Substitutions in a nanobody against Holliday junction resolvase

The target is Holliday junction resolvase: MKTRSAKNKGKRLQNSVRDILLETFKDQLEPDDIKSTTMGESGEDIQLSPAARKLIPYAFECKNHEKLNIWSALEQAESNSEKGKPVLIFKRNRSKTYAVLEINDFIDLIK

The starting nanobody, numbered sequentially along its chain, is: QVQLQESGGGLVQAGGSLRLSCAASGNTFGSQGMGWYRQAPGKEREFVAAIVLDEYTRYADSVKGRFTISRDNAKNTVYLQMNSLKPEDTAVYYCASVNRDYWGQGTQVTVSS

The two are predicted to dock like this:
């Protein structure tokens, strides 16, 4: 029961990230271009089509945990990254949702 | 199966306010992105507002500053607070999921001058 609840929270965060990306790129991409990875499968948490990858050069790792080992989560984000810059998306109950980028990737966005 | 039901539409004078509600049945909506769209007679359906994660909100330029989207996950309900209404806001308003899999039947909003 608690295990199912933890899996549901993780899936809901992945689906939320998918929905944010779909809304952001709704004029350029279709729903089939951005999909949430099935629970229990390895790899990036958000699956991007080749068209979506050109617009969104990021590999997403999503964690919805009350206690997070950020270093382990970052290592997982990097190890699961295939063709994008790693980004960790995380939250806990009743918190905002945050994105963690390597500093050079962040500076590239604002320069 | 998910069903969406809008309510709160009606006739209002320009400058007035309305609050639309979208109740979802089913058990999948806590984190699902939800939005409002509208269709005026003779026009294509257009985006109005979206909310994801209770805090990620986006608005069409034509409604920014006047409309506010919110949600109450305990009630599985999404709201659209519409202030400073104009005749050009007259339309059928639809609640929908961001991935466009689910749509409500719509509620009429008519703004008289």
């Amino acid at each position: 029961m608690k295990t199912r609840s933890a899996k549901n929270k993780g899936k809901r965060l992945q689906n939320s990230v998918r929905d944010i990306l779909l809304e952001t790129f709704k004029d350029q991409l279709e729903p089939d271009d951005i999909k949430s990875t099935t629970m229990g499968e390895s790899g990036e948490d958000i699956q991007l089509s080749p068209a979506a990858r050109k617009l969104i050069p990021y590999a997403f790792e999503c964690k919805n945990h009350e206690k997070l080992n950020i270093w382990s989560a970052l290592e997982q984000a990097e190890s699961n990254s295939e063709k994008g810059k790693p980004v960790l998306i995380f939250k806990r109950n009743r918190s905002k949702t945050y994105a963690v980028l390597e500093i050079n990737d962040f500076i590239d966005l604002i320069k | 199966q998910v069903q969406l039901q809008e309510s709160g539409g009606g006739l209002v004078q320009a400058g007035g306010s309305l609050r639309l509600s979208c109740a979802a049945s089913g058990n999948t909506f806590g984190s699902q992105g939800m939005g409002w769209y509208r269709q005026a007679p003779g026009k294509e359906r257009e985006f109005v507002a979206a909310i994801v994660l209770d805090e990620y909100t986006r608005y069409a330029d034509s409604v920014k500053g006047r409309f506010t989207i919110s949600r109450d996950n305990a009630k599985n309900t999404v709201y659209l607070q519409m202030n400073s209404l104009k005749p050009e806001d007259t339309a059928v308003y639809y609640c929908a999921s961001v991935n466009r899999d689910y749509w409500g039947q719509g509620t009429q909003v008519t703004v008289s001058s």

All structures and outcomes here are computed predictions, not measurements, and real binding may differ.

The binder's Asn99, in CDR3, only grazes the target's Arg18, Asp19, Leu22 and Pro31. Is p.Asn99Ser predicted to bind better or worse than the starting design, our first baseline? Neither; it is about the same, and the baseline stays. Ser99 still brushes the target's Leu22 and Pro31, which suggests that the longer side chain adds little.

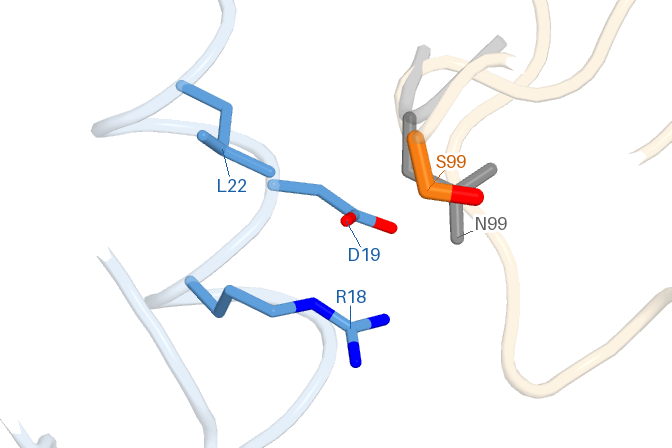
The p.Asn99Ser site, with the old side chain gray, the new one orange, and target Arg18, Asp19 and Leu22 blue. Here and below, any dashes link polar atoms that lie close in one sampled model; the discussion ignores those that don't recur across predictions.

In CDR1, the backbone of Gly33 hydrogen-bonds to the target's Asp19. Does p.Gly33Tyr gain or lose predicted affinity? It loses a great deal. No reliable bound structure emerges, but a plausible reason is that a backbone lying this close to the target leaves no room for a ring.

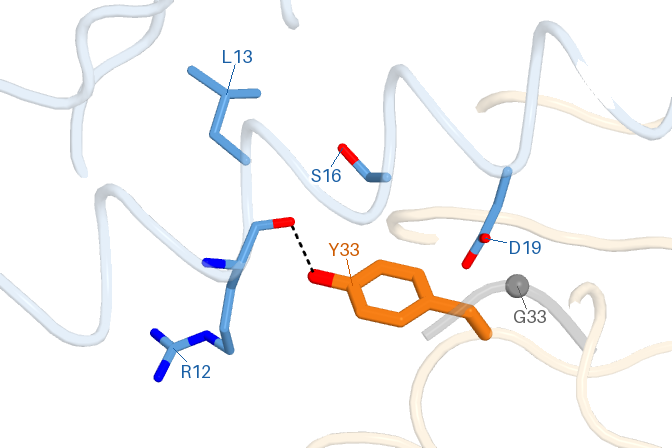
The p.Gly33Tyr site with target Arg12, Leu13, Ser16 and Asp19.

Tyr56, in CDR2, rests against the target's Ile20 and hydrogen-bonds to its Thr24. Does p.Tyr56Phe make a better or a worse binder in the model? A better one, which becomes the baseline. Phe56 lies against target Ile20 and Glu23, although the hydrogen bond is gone, as is a salt bridge from binder Arg100 to target Glu30. The hydroxyl may cost more to strip of water than its bond repays.

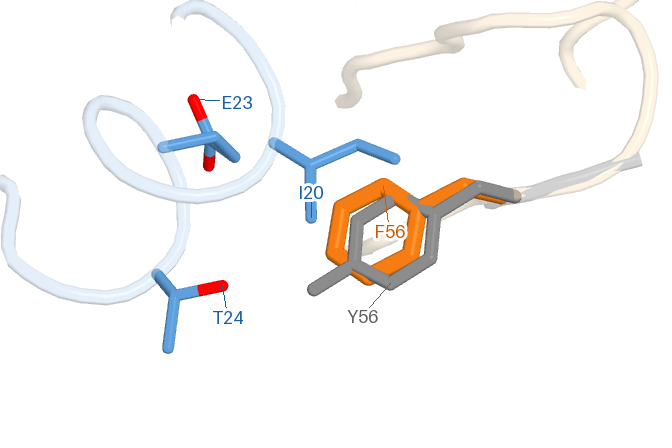
The p.Tyr56Phe site with target Ile20, Glu23 and Thr24.

With the binder's Phe56 now against target Ile20 and Glu23, is p.Phe56Lys expected to bind better or worse? Far worse. The variant cannot be placed with confidence. Lysine could in principle pair with the glutamate, but a flexible, charged chain is probably a poor cover for the isoleucine.

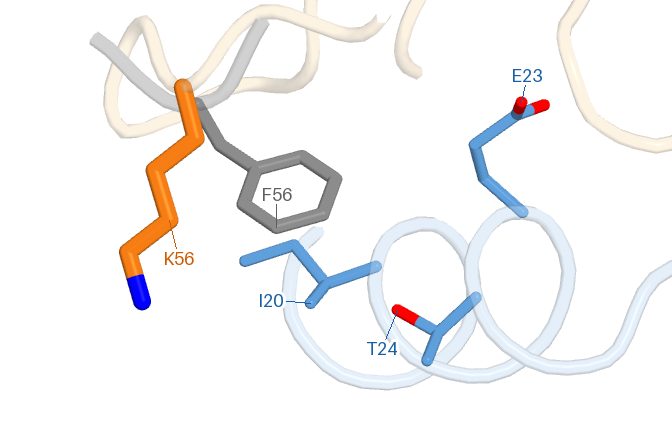
The p.Phe56Lys variant laid onto the earlier pose, with target Ile20, Glu23 and Thr24.

Does p.Phe56Leu, which puts an aliphatic side chain in place of the ring touching target Ile20 and Glu23, gain or lose modelled affinity? It loses heavily, again with no dependable pose. Hydrophobicity alone seems insufficient, and the ring's reach and flat face may be what fit this helix.

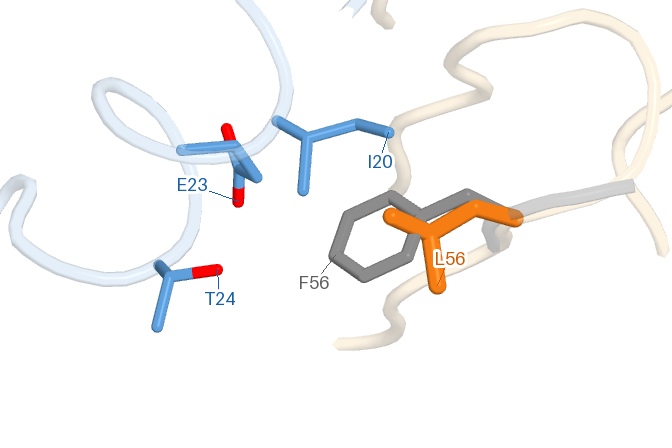
The p.Phe56Leu variant laid onto the earlier pose, with target Ile20, Glu23 and Thr24.

Val52, in CDR2, sits against the target's Ser16, Asp19 and Ile20. Does p.Val52Ile give a better or a worse predicted binder? Neither; it stays comparable, and valine is kept. Ile52 touches the same residues, while binder Phe56 loses contact with target Glu23. The site appears to accept an extra carbon without rewarding it.

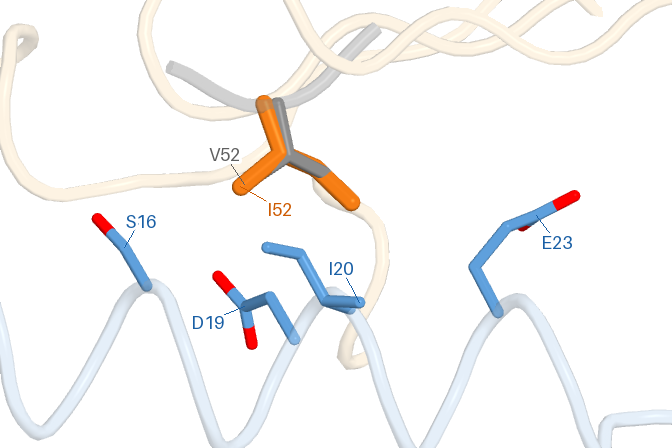
The p.Val52Ile site with target Ser16, Asp19, Ile20 and Glu23.

The binder's Asn99 still skims target Arg18, Asp19, Leu22 and Pro31. Is p.Asn99Trp expected to bind better or worse than the baseline? Worse; predicted binding drops. Yet Trp99 presses against target Arg18, Leu22 and Pro31 and hydrogen-bonds to Asp19, so the contacts do not explain the loss. Accommodating such bulk may strain the loop.

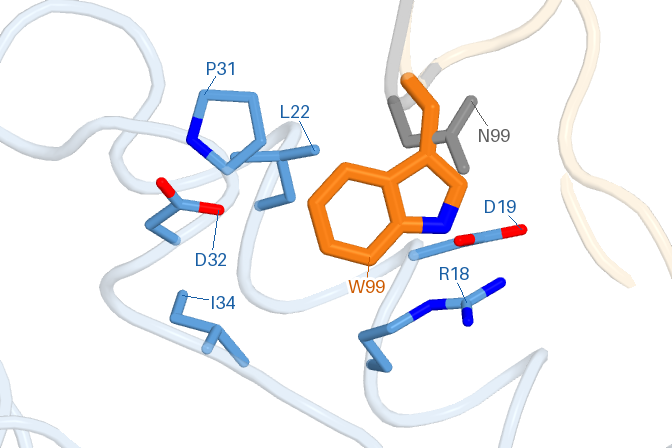
The p.Asn99Trp site with target Arg18, Asp19, Leu22, Pro31, Asp32 and Ile34.

Phe29, in CDR1, has no lasting contact with the target. Does p.Phe29Asp gain or lose computed affinity? It gains, and the substitution joins the baseline. Asp29 forms a salt bridge with target Arg12, and the bridge from binder Arg100 to target Glu30 returns. The benefit could come from charge pairing, from replacing an idle aromatic ring with a small polar group, or from both.

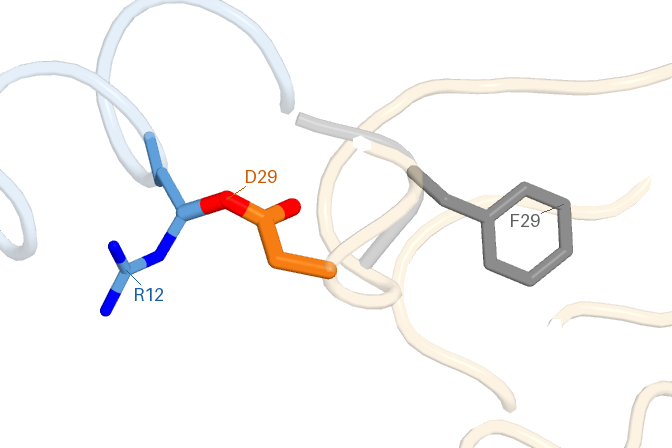
The p.Phe29Asp site with target Arg12, the old binder laid onto the new pose.

Next door, the binder's Gly30 makes no consistent target contact. Does p.Gly30Ser make the modelled binder better or worse? Neither; the two are comparable, and glycine stays. Ser30 does not engage the target either, which probably explains the indifference.

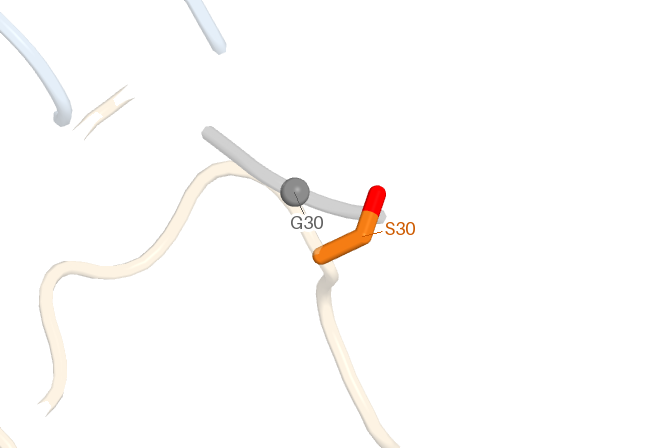
The p.Gly30Ser site, with no target residue near enough to draw.

Ala50, in CDR2, touches the target's Glu23. Is p.Ala50Val predicted to bind better or worse? About the same, so alanine remains. Val50 keeps that contact, while others shift. The backbones of binder Asp29 and Gly30 bond to target Asn15 and Arg18 respectively, and binder Gln32 meets target Arg12. Meanwhile binder Ser31 lets go of target Arg12 and Ser16, and binder Phe47 leaves target Lys26. These gains and losses may cancel.

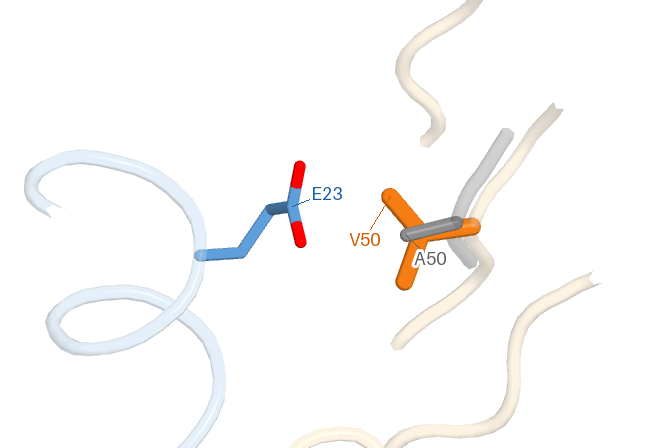
The p.Ala50Val site with target Glu23.

The binder's Asp29 has a salt bridge with target Arg12. Does p.Asp29Asn gain or lose affinity in the model? Neither; predicted affinity is essentially unchanged, and aspartate is retained. Asn29 holds no stable contact with the target. The earlier gain at this position may therefore owe more to removing phenylalanine than to forming the bridge.

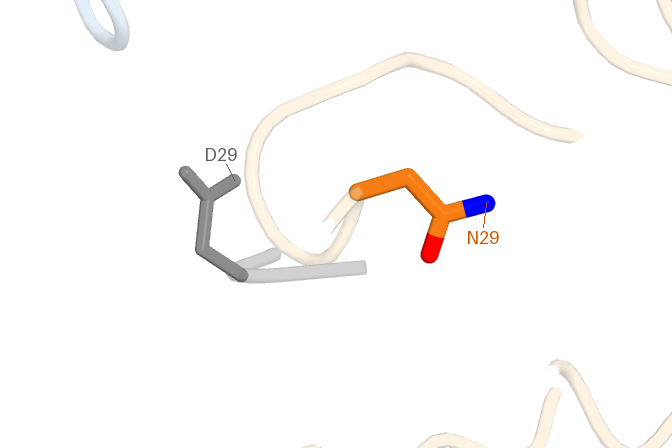
The p.Asp29Asn site, the old binder laid onto the new pose, with no target residue near enough to draw.

Back at the binder's Phe56, which covers target Ile20 and Glu23, does p.Phe56Ser yield a better or a worse predicted binder? A far worse one, with no trustworthy placement on the target. Small, polar serine presumably leaves bare the surface that the ring buries.

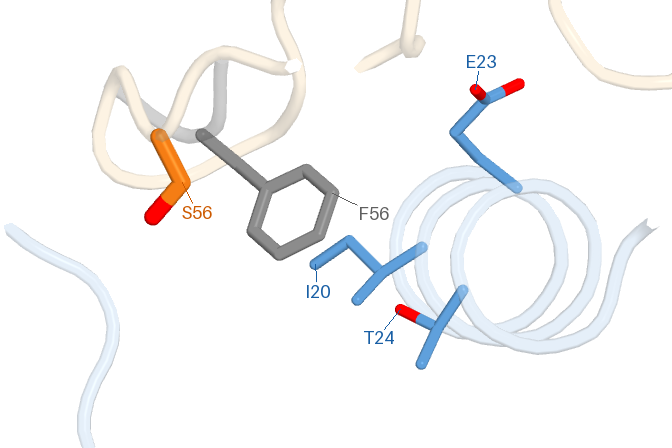
The p.Phe56Ser site with target Ile20, Glu23 and Thr24.

The binder's Val52 nestles among target Ser16, Asp19 and Ile20. Is p.Val52Gln expected to bind better or worse? Much worse, and the model settles on no convincing complex. Since isoleucine is tolerated, the likely difficulty is a longer, polar side chain in a spot suited to a compact, branched hydrocarbon.

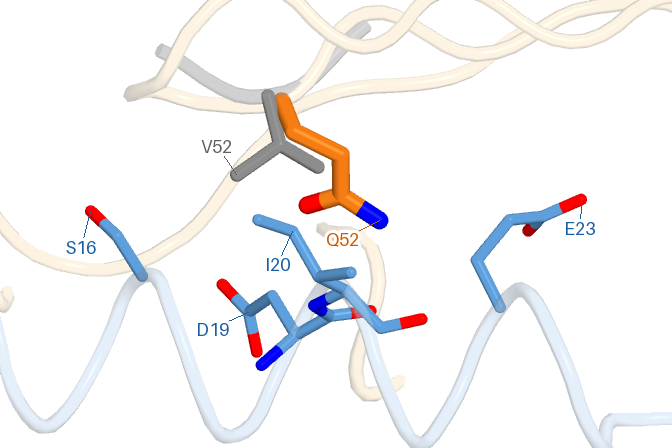
The p.Val52Gln variant laid onto the earlier pose, with target Ser16, Asp19, Ile20 and Glu23.

The binder's Gly33 holds target Asp19 through a backbone hydrogen bond. Does p.Gly33Ile raise or lower predicted affinity? It lowers it sharply, leaving the bound arrangement uncertain. An aliphatic side chain fares like the aromatic one, consistent with a shortage of space beside the target helix.

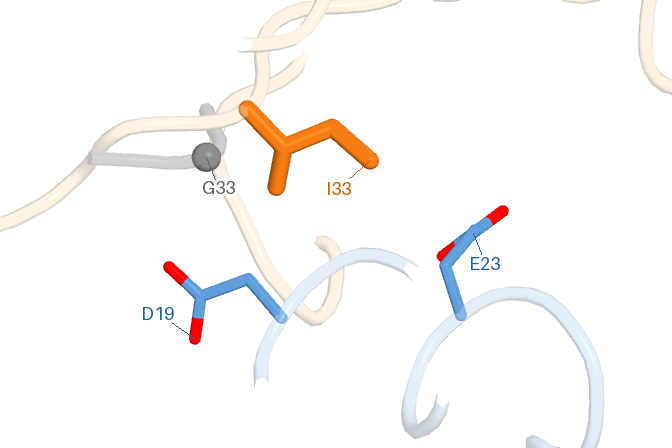
The p.Gly33Ile site with target Asp19 and Glu23.

The substitution p.Phe56Tyr returns a hydroxyl to the binder ring that lies on target Ile20 and Glu23. Is the result a better or a worse binder in the model? A worse one. Tyr56 keeps target Ile20 and recovers the hydrogen bond to Thr24, but no longer leans on Glu23. The preference for phenylalanine thus holds with Asp29 present, suggesting that the seating of the ring matters more than this bond.

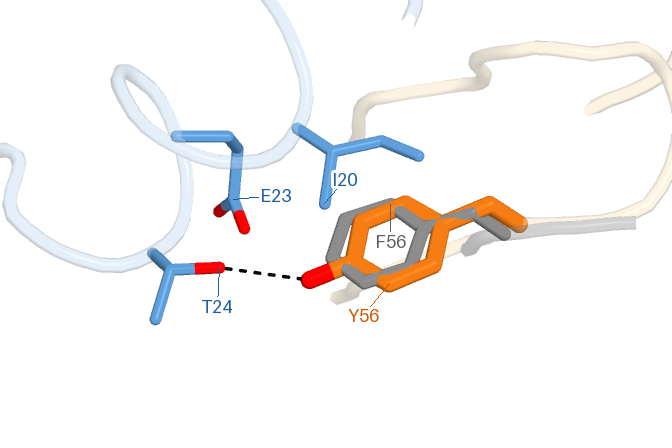
The p.Phe56Tyr site with target Ile20, Glu23 and Thr24.

The binder's Asn99 remains in glancing contact with target Arg18, Asp19, Leu22 and Pro31. On a baseline that now carries Asp29 and Phe56, is p.Asn99Ser predicted to bind better or worse? Better, and it is carried forward. Ser99 merely brushes target Pro31, but CDR1 changes its grip. Backbone hydrogen bonds form from binder Asp29 to target Asn15 and from binder Gly30 to target Arg18. Binder Gln32 settles on target Arg12, while binder Ser31 releases target Arg12 and Ser16.

The smaller side chain may let the binder seat differently, although a similar shift brings no gain with p.Ala50Val, so these contacts are at most a partial explanation. A substitution that is neutral in one background can evidently help in another.

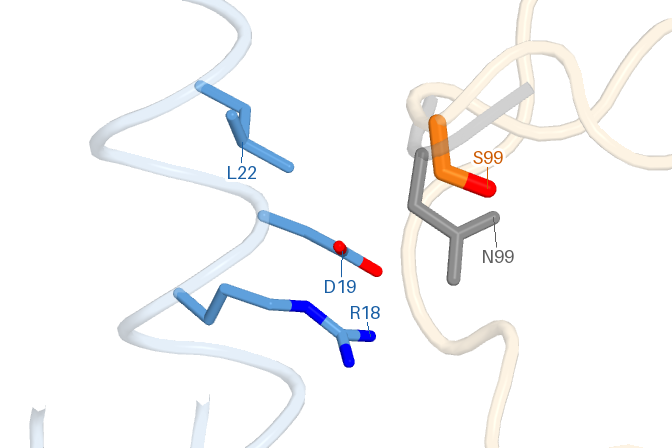
The p.Asn99Ser site with target Arg18, Asp19 and Leu22.

Arg58, in CDR2, lies against the target's Glu23. Does p.Arg58Asn gain or lose computed affinity? It loses. Asn58 still touches that glutamate and even hydrogen-bonds to it, but CDR1 reverts: binder Ser31 regains target Arg12 and Ser16, and the new contacts of binder Asp29, Gly30 and Gln32 disappear. That shift, or the loss of a long, positive side chain beside an acidic residue, may outweigh the added bond.

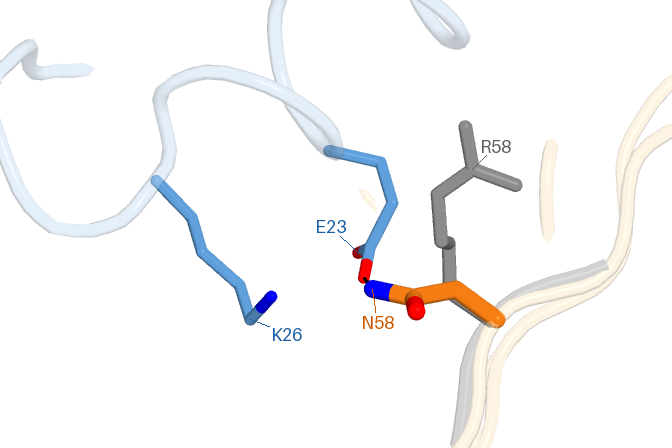
The p.Arg58Asn site with target Glu23 and Lys26.

The binder's Asp29 rests on target Arg12 and forms a salt bridge with it, while its backbone bonds to target Asn15. Does p.Asp29Tyr make a better or a worse predicted binder? A worse one. Tyr29 finds no persistent contact. Binder Gly30 loses target Arg18 and binder Gln32 loses target Arg12 and Asn15, though binder Ser31 returns to that same Arg12. As with phenylalanine, a large ring seems to suit this loop less well than a small polar residue.

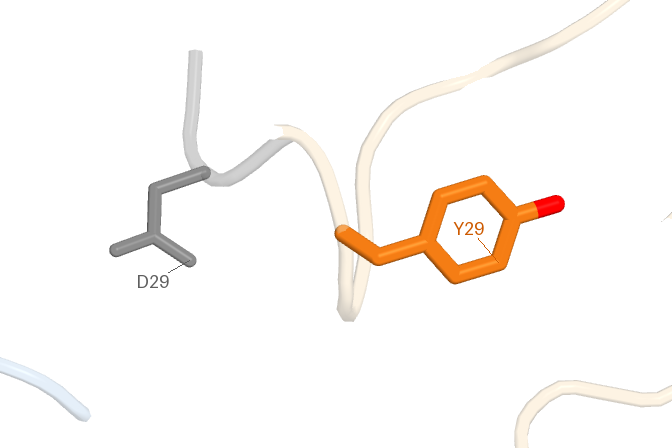
The p.Asp29Tyr site, the old binder laid onto the new pose, with no target residue near enough to draw.

The best design overall is p.Phe29Asp+p.Tyr56Phe+p.Asn99Ser. It is predicted to bind far better than the start, with moderate confidence in the modelled interface. Its sequence is: QVQLQESGGGLVQAGGSLRLSCAASGNTDGSQGMGWYRQAPGKEREFVAAIVLDEFTRYADSVKGRFTISRDNAKNTVYLQMNSLKPEDTAVYYCASVSRDYWGQGTQVTVSS

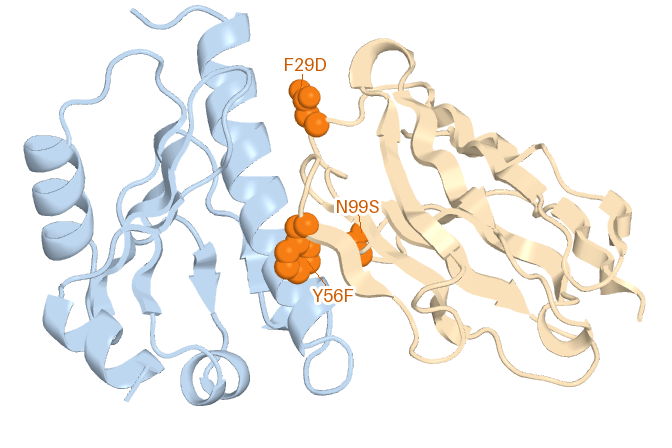
The whole final complex, with the target pale blue, the binder pale orange, and the side chains that differ from the start as orange spheres.

The predictions favor a binder that fits closely along the target's helical face from Arg12 to Glu23. On the binder, the most sensitive positions tested are 33, 52 and 56. They call for glycine at 33, with its backbone bonded to target Asp19; valine or isoleucine at 52, against target Ser16, Asp19 and Ile20; and phenylalanine at 56, over target Ile20 and Glu23. The binder's Phe47, Ala50, Arg58 and Val98 also gather around that glutamate, with arginine preferred to asparagine at 58, and its Gly30, Gln32 and Leu53 add further contacts.

Elsewhere on the binder, the predictions favor small polar residues: aspartate or asparagine at 29 and, once the other two substitutions are in place, serine at 99. They argue against aromatic rings at those two positions, bulk at 33, glutamine at 52, and above all giving up the ring at 56. They also caution against choosing a side chain for an extra hydrogen bond alone, since the binder's Tyr56, Asn58 and Trp99 each make one and each lower predicted affinity.